Target, UPF0102 protein TDSAC_0873 from Thermodesulfobium: MSNRDKGNIYESIACNYLIGNGYIVCDRNLSAGVGEIDILAKKDNILVLVEVKGKSSEKFGHPLEFITKNKLLRIKKAYNLLLSQGILPEHEIVRVDLIYFKANSEYVHIIGDDWIL

Starting minibinder, 77 residues: MIDLEEIKEEVKKFLEEHGIDVSAFEFKSETVRKEGDLSRVRVRFKFGGLEFDMFVDVSNPDDAEERIVFWIAELFQ

Here is the predicted structure of the unmutated complex.
């Protein structure tokens, strides 16, 4: 199974997990400017920008390293562009989360800090 | 049989041995599903202002604590 196929499977599992935990999945693979949002989700008044990663990727590291200043800056630029286009769901808070997979059934959802708008 | 309280204690021991103050940690673990010999364990914990919701499959109950502690260790390495 290729890394691309694993990534597609992981993203689908992440969406089902989010839905099962009370999130609404609003969009997938949303490109904006220099950034990409793997899953756009919403729970209550929180818009959640979800990054999906697998262990088989060459980008292993400490979970906190997935949320670097550079990654957050790119995600924030993508978010601001999408916001200016008026295509985002209504929300009061934005949050960035990571869902990290070791295997199809072994993963962790890392819930990030909130941005207050 | 998977002992979820023992898992909680082993996770706390691991974090303490690495110099992490566990007094503010909230640990929750539960068996979500059993399919034949496979048990799916859900572990929730908080650290560093982040919340973690983790799923681990366990086929040998005698190894459950080690597998989950190793999973958590991998996240912090």
């Amino acid at each position: 199974m290729s890394n691309r196929d694993k990534g597609n499977i992981y993203e689908s599992i992440a969406c089902n997990y989010l839905i099962g935990n009370g999130y609404i999945v609003c969009d997938r693979n949303l490109s904006a400017g220099v950034g990409e949002i793997d899953i756009l989700a919403k729970k209550d008044n929180i818009l959640v920008l979800v990054e999906v990663k697998g262990k088989s990727s060459e980008k292993f590291g400490h979970p906190l390293e997935f949320i670097t200043k550079n990654k957050l800056l790119r995600i924030k630029k993508a978010y601001n562009l999408l916001l200016s286009q008026g295509i985002l769901p209504e929300h009061e808070i934005v949050r960035v989360d990571l869902i990290y997979f070791k295997a199809n059934s072994e993963y962790v959802h890392i819930i990030g800090d909130d941005w207050i708008l | 049989m998977i002992d979820l309280e023992e898992i909680k204690e082993e996770v706390k021991k691991f974090l303490e041995e690495h110099g992490i103050d566990v007094s503010a940690f909230e640990f929750k673990s539960e068996t979500v599903r059993k399919e034949g010999d496979l048990s799916r364990v859900r572990v929730r914990f908080k650290f560093g202002g982040l919340e973690f919701d983790m799923f681990v499959d366990v086929s040998n109950p005698d190894d459950a604590e080690e597998r989950i502690v190793f999973w958590i260790a991998e996240l912090f390495q």

The binder's third strand pairs with a target strand through backbone hydrogen bonds at target Y107, H109 and I111, and its side chains meet target Y17, V108 and I110. The binder's second helix lies alongside, reaching target P63, Y100, K102 and E106.

All structures and binding effects here are predicted by computation, not measured. Each design modifies the reference, the best binder so far, and substitutions always name binder residues.

## Design 1: E6R/V56F

Under E6R/V56F, interaction with the target is predicted to be favoured. On the third strand, F56 rests against target E106, which valine only grazed. Binder W71 gains a hydrogen bond to E106, while binder D57 loses contact with it and binder R40 loses its bond to target Y107. Position 6, in the first helix, has no steady contact either way, so F56 is the likelier contributor, though neither is tested alone. Both carry forward.

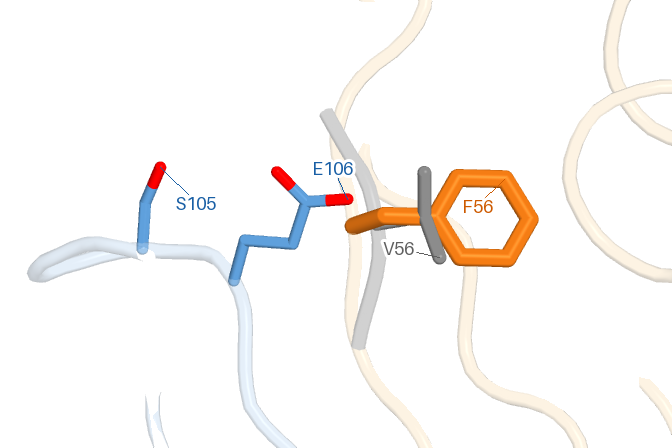
V56F beside target S105 and E106, with the old side chain gray, the new one orange and target residues blue. Only one of the repeated predictions is pictured each time, with dashes for its possible hydrogen bonds; the description keeps to bonds found in a majority of the models.

## Design 2: E51N/F52H/D57E

Introduced into the reference, E51N/F52H/D57E produces a predicted loss in binding. All three lie on the pairing strand. N51 keeps the backbone bond to target I111. H52 still meets target V108 and I110 but loses L64, and E57 touches target S105 without aspartate's hydrogen bond. A polar ring may suit this hydrophobic patch poorly, but the effects cannot be separated. The reference stands.

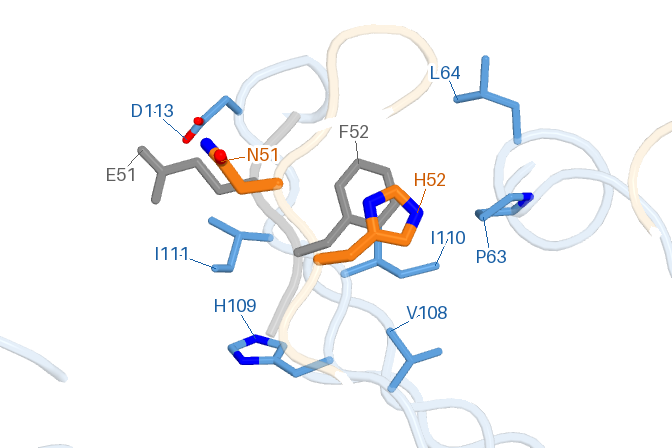
F52H and E51N with target L64, V108, I110 and I111.

## Design 3: F55I

For F55I, the interface is predicted to bind about as before. Isoleucine keeps phenylalanine's packing against target Y17 and Y107 and the backbone bond to Y107, although binder R40 leaves target S105. An aromatic ring appears unnecessary here. The reference is unchanged.

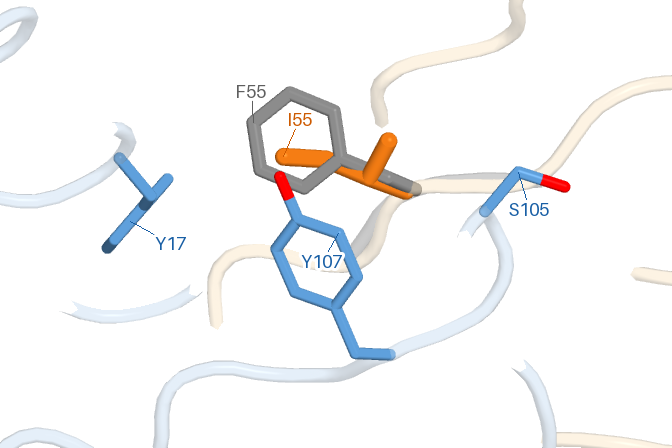
F55I with target Y17, S105 and Y107.

## Design 4: R42H/L75E/F76Y

With R42H/L75E/F76Y, the binder likely ranks far below the reference. On the second strand, H42 loses arginine's hydrogen bond to target N21. In the second helix, E75 still meets target P63 but loses the backbone bond to H62, and Y76 gives up target L64, only brushing H62. A charge replacing leucine is one plausible cost among several. None is kept.

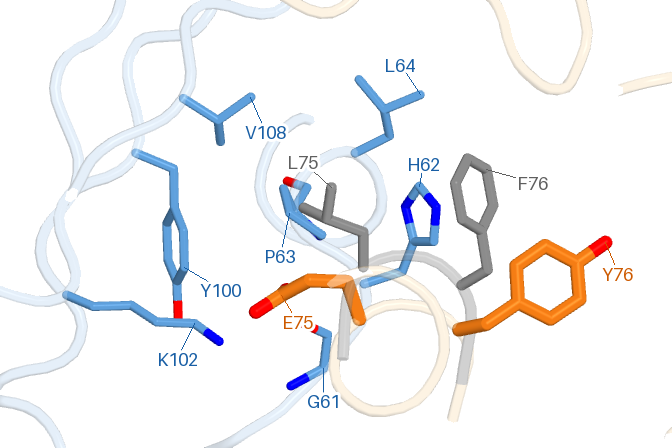
L75E and F76Y with target H62, P63 and L64.

## Design 5: L75N

Under L75N, predicted interaction with the target is strongly disfavoured. Leucine lay against target P63 and bonded to H62 through its backbone; asparagine only skims target F60, P63 and F66. Binder W71 also loses target Y100, K102 and its bond to E106, suggesting that leucine helps seat the whole helix. L75 stays.

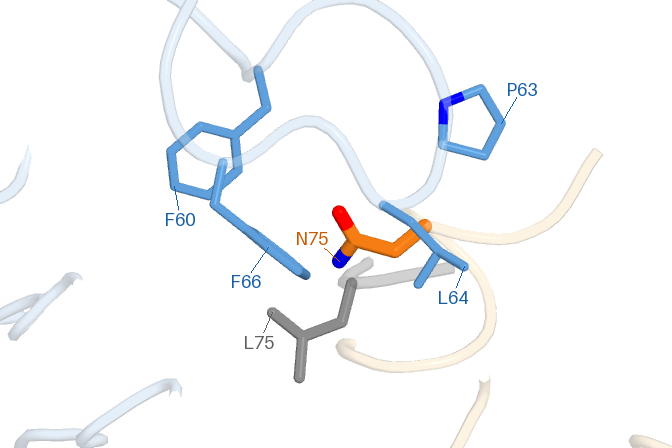
L75N near target F60, P63 and F66, with the old binder laid onto the new pose.

## Design 6: L75A

Introduced into the reference, L75A produces a large predicted loss in binding. Alanine loses the contact with target P63, making only glancing ones with H62 and L64, and binder F76 leaves target L64. Since alanine adds no polarity, leucine's bulk probably matters too. The substitution is dropped.

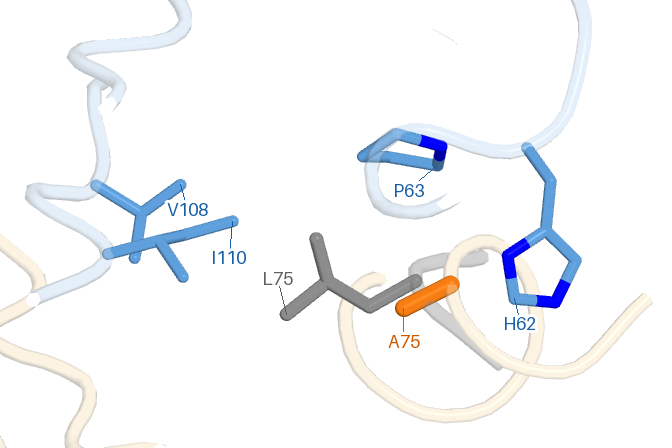
L75A with target H62, P63, V108 and I110.

## Design 7: G49R

For G49R, the interface is predicted to bind better. In the loop before the pairing strand, glycine hardly reached target D113. Arginine lies against it and forms a salt bridge. No other contact changes, so this charge pair probably explains the gain. This design becomes the reference.

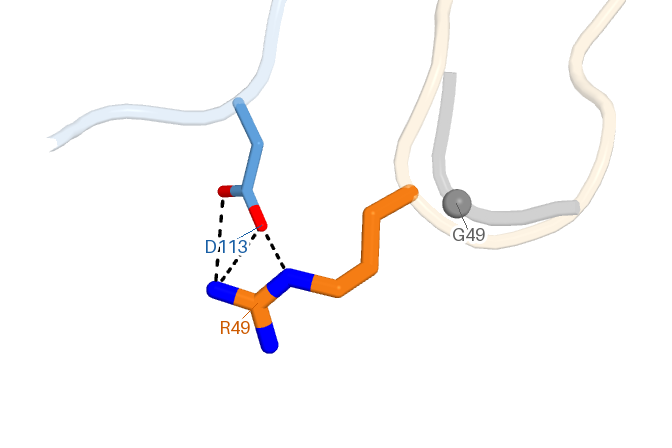
G49R with target D113.

## Design 8: F52Q

With F52Q, the binder likely ranks far below the reference. Phenylalanine sat among target L64, V108 and I110, whereas the glutamine variant has no reliably modelled pose. A flexible amide is presumably a poor partner for these hydrocarbon side chains. F52 stays.

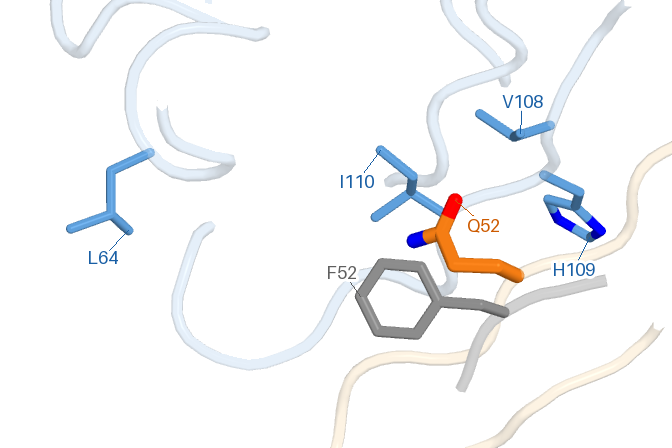
F52Q with target L64, V108 and I110.

## Design 9: F52Y

Under F52Y, predicted interaction with the target is essentially unaffected. Tyrosine keeps target V108 and I110. Both it and binder F76 lose target L64, while binder L50 gains target L117. The retained six-membered ring seems to matter more than reaching L64. The reference keeps phenylalanine.

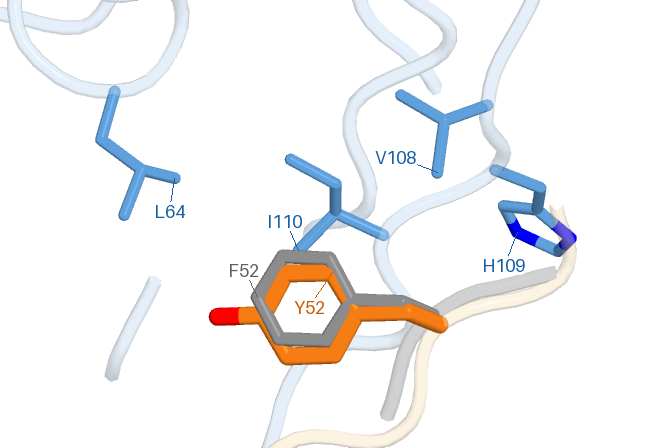
F52Y with target L64, V108 and I110.

## Design 10: F52N/M54K/L75F

Introduced into the reference, F52N/M54K/L75F produces a large predicted loss in binding. No dependable pose emerges, so new contacts cannot be read. An amide and a charge replace two hydrophobic residues that met target V108, a probable cost. The effect of phenylalanine replacing leucine beside target P63 remains unknown. All are discarded.

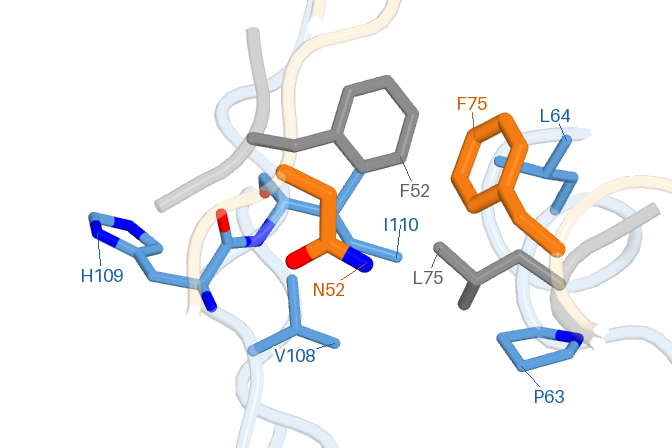
F52N and L75F near target P63, V108 and I110, with the variant laid onto the earlier design's pose.

## Design 11: M54L/F55I/D57S

For M54L/F55I/D57S, the interface is predicted to bind better. Along the pairing strand, L54 keeps target V108, I55 keeps target Y17 and Y107, and S57 loses the hydrogen bond to target S105. Binder L50 gains contact with target L117, and binder D53 with target Y17. F55I alone was neutral earlier, and the contacts do not show which substitution helps. All three enter the reference.

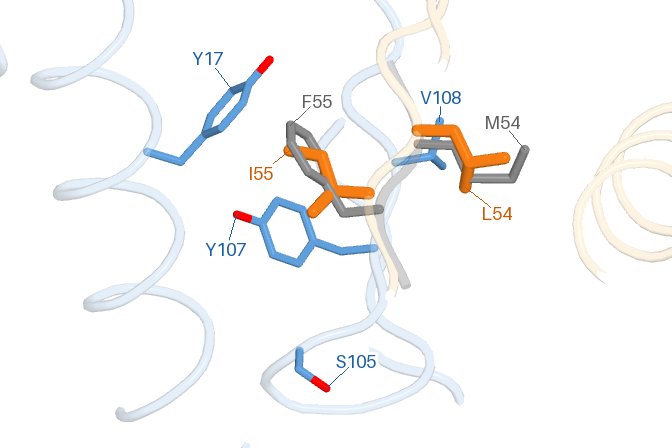
F55I and M54L with target Y17, Y107 and V108.

## Design 12: D53V/L75Q

With D53V/L75Q, the binder likely ranks far below the reference. V53 keeps the backbone bond to target H109 but loses aspartate's hydrogen bond and packing with target Y17. L75 only lightly touches target V108 and I110 in this reference, and Q75 just brushes P63. Binder W71 loses target Y100 and its bond to E106. This resembles L75N, so the valine's share is uncertain. Neither is kept.

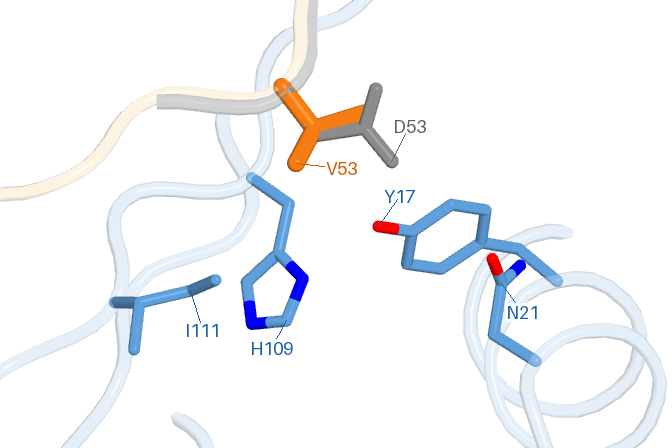
D53V with target Y17, N21, H109 and I111.

## Design 13: E74A

Under E74A, predicted interaction with the target is little changed. The second helix loses its salt bridge to target K102, while A74 and binder W71 gain contact with target F60. Either the bridge contributes little or the new packing compensates. The reference keeps E74.

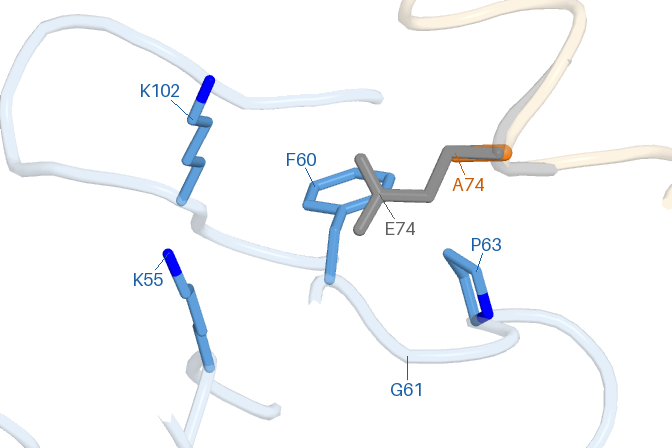
E74A with target F60 and K102.

## Design 14: R40V

Introduced into the reference, R40V produces no net change in predicted binding. Arginine reached from the second strand to hydrogen-bond with the backbone of target S105; the shorter valine makes no lasting contact. That bond appears dispensable. The reference is unchanged.

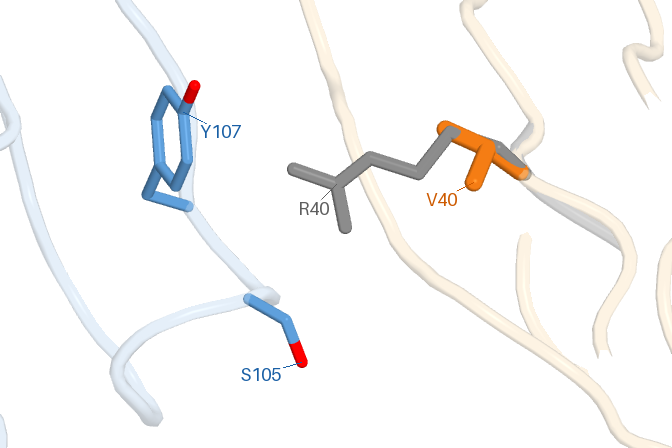
R40V with target S105 and Y107.

## Design 15: R67K

For R67K, the interface is predicted to bind much the same. Lysine preserves the second helix's salt bridge to target E106, suggesting that either positive side chain serves. R67 stays.

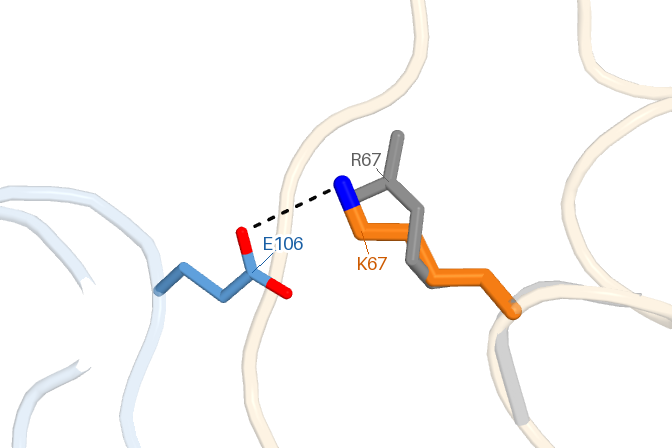
R67K with target E106.

## Design 16: R40F/L54A/R67A

With R40F/L54A/R67A, the binder likely ranks far below the reference. F40 loses target S105, A54 meets target V108 with a much smaller side chain, and A67 loses the salt bridge to target E106. Binder W71 loses target Y100 and its bond to E106. Since R40V was tolerated, positions 54 and 67 are the likelier causes, though neither is isolated. None carries forward.

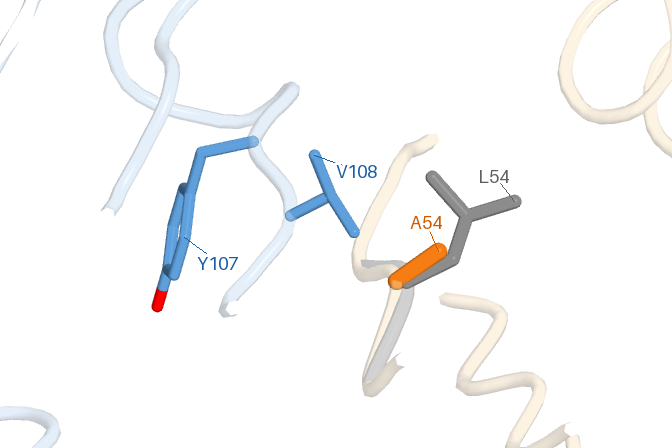
L54A with target Y107 and V108.

## Design 17: D3N

Under D3N, predicted interaction with the target is about the same. Neither residue in this N-terminal loop makes steady target contact, which probably explains why removing the charge matters little. The reference stands.

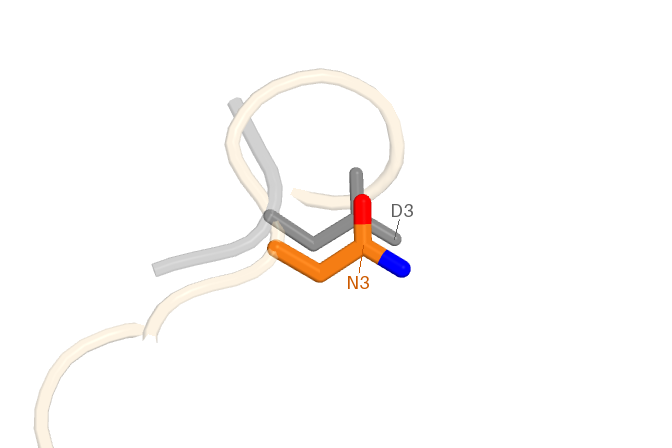
D3N, with no target residue close enough to draw.

## What this target wants

The best design is design 11, predicted to bind far better than the start, with a confidently modelled interface. It carries E6R/G49R/M54L/F55I/V56F/D57S.

Final sequence: MIDLERIKEEVKKFLEEHGIDVSAFEFKSETVRKEGDLSRVRVRFKFGRLEFDLIFSVSNPDDAEERIVFWIAELFQ

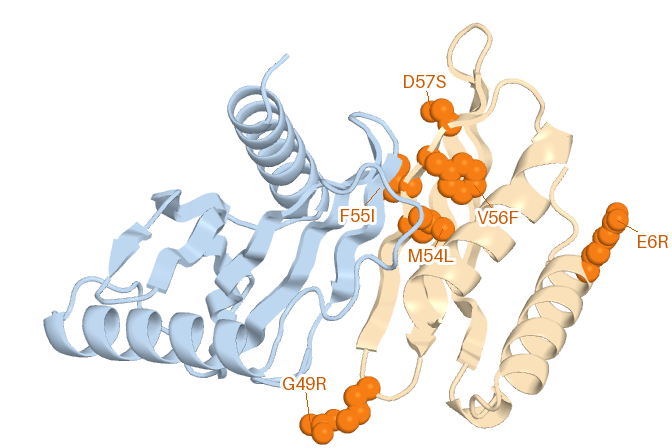
The final complex, with the target pale blue, the binder pale orange and side chains that differ from the start as orange spheres.

The predictions favour a binder strand paired with target Y107, H109 and I111 and lined with hydrophobic side chains: phenylalanine or tyrosine at 52 against target V108 and I110, leucine or methionine at 54 against V108, and isoleucine or phenylalanine at 55 against target Y17 and Y107. Arginine at binder 49, facing target D113, is the clearest single gain. Binder F56 and D53 are worth keeping, though supported only by combined substitutions.

On the second helix, the predictions favour leucine at 75 and probably a positive charge at 67 for target E106. Binder W71, never substituted, spans target Y100, K102 and E106 to V108, and loses contacts in several designs predicted to bind worse. Binder positions 3, 40 and 74 tolerate the single substitutions tried. The predictions argue against amides at 52, small or polar residues at 75 and, less certainly, a charged or very small residue at 54.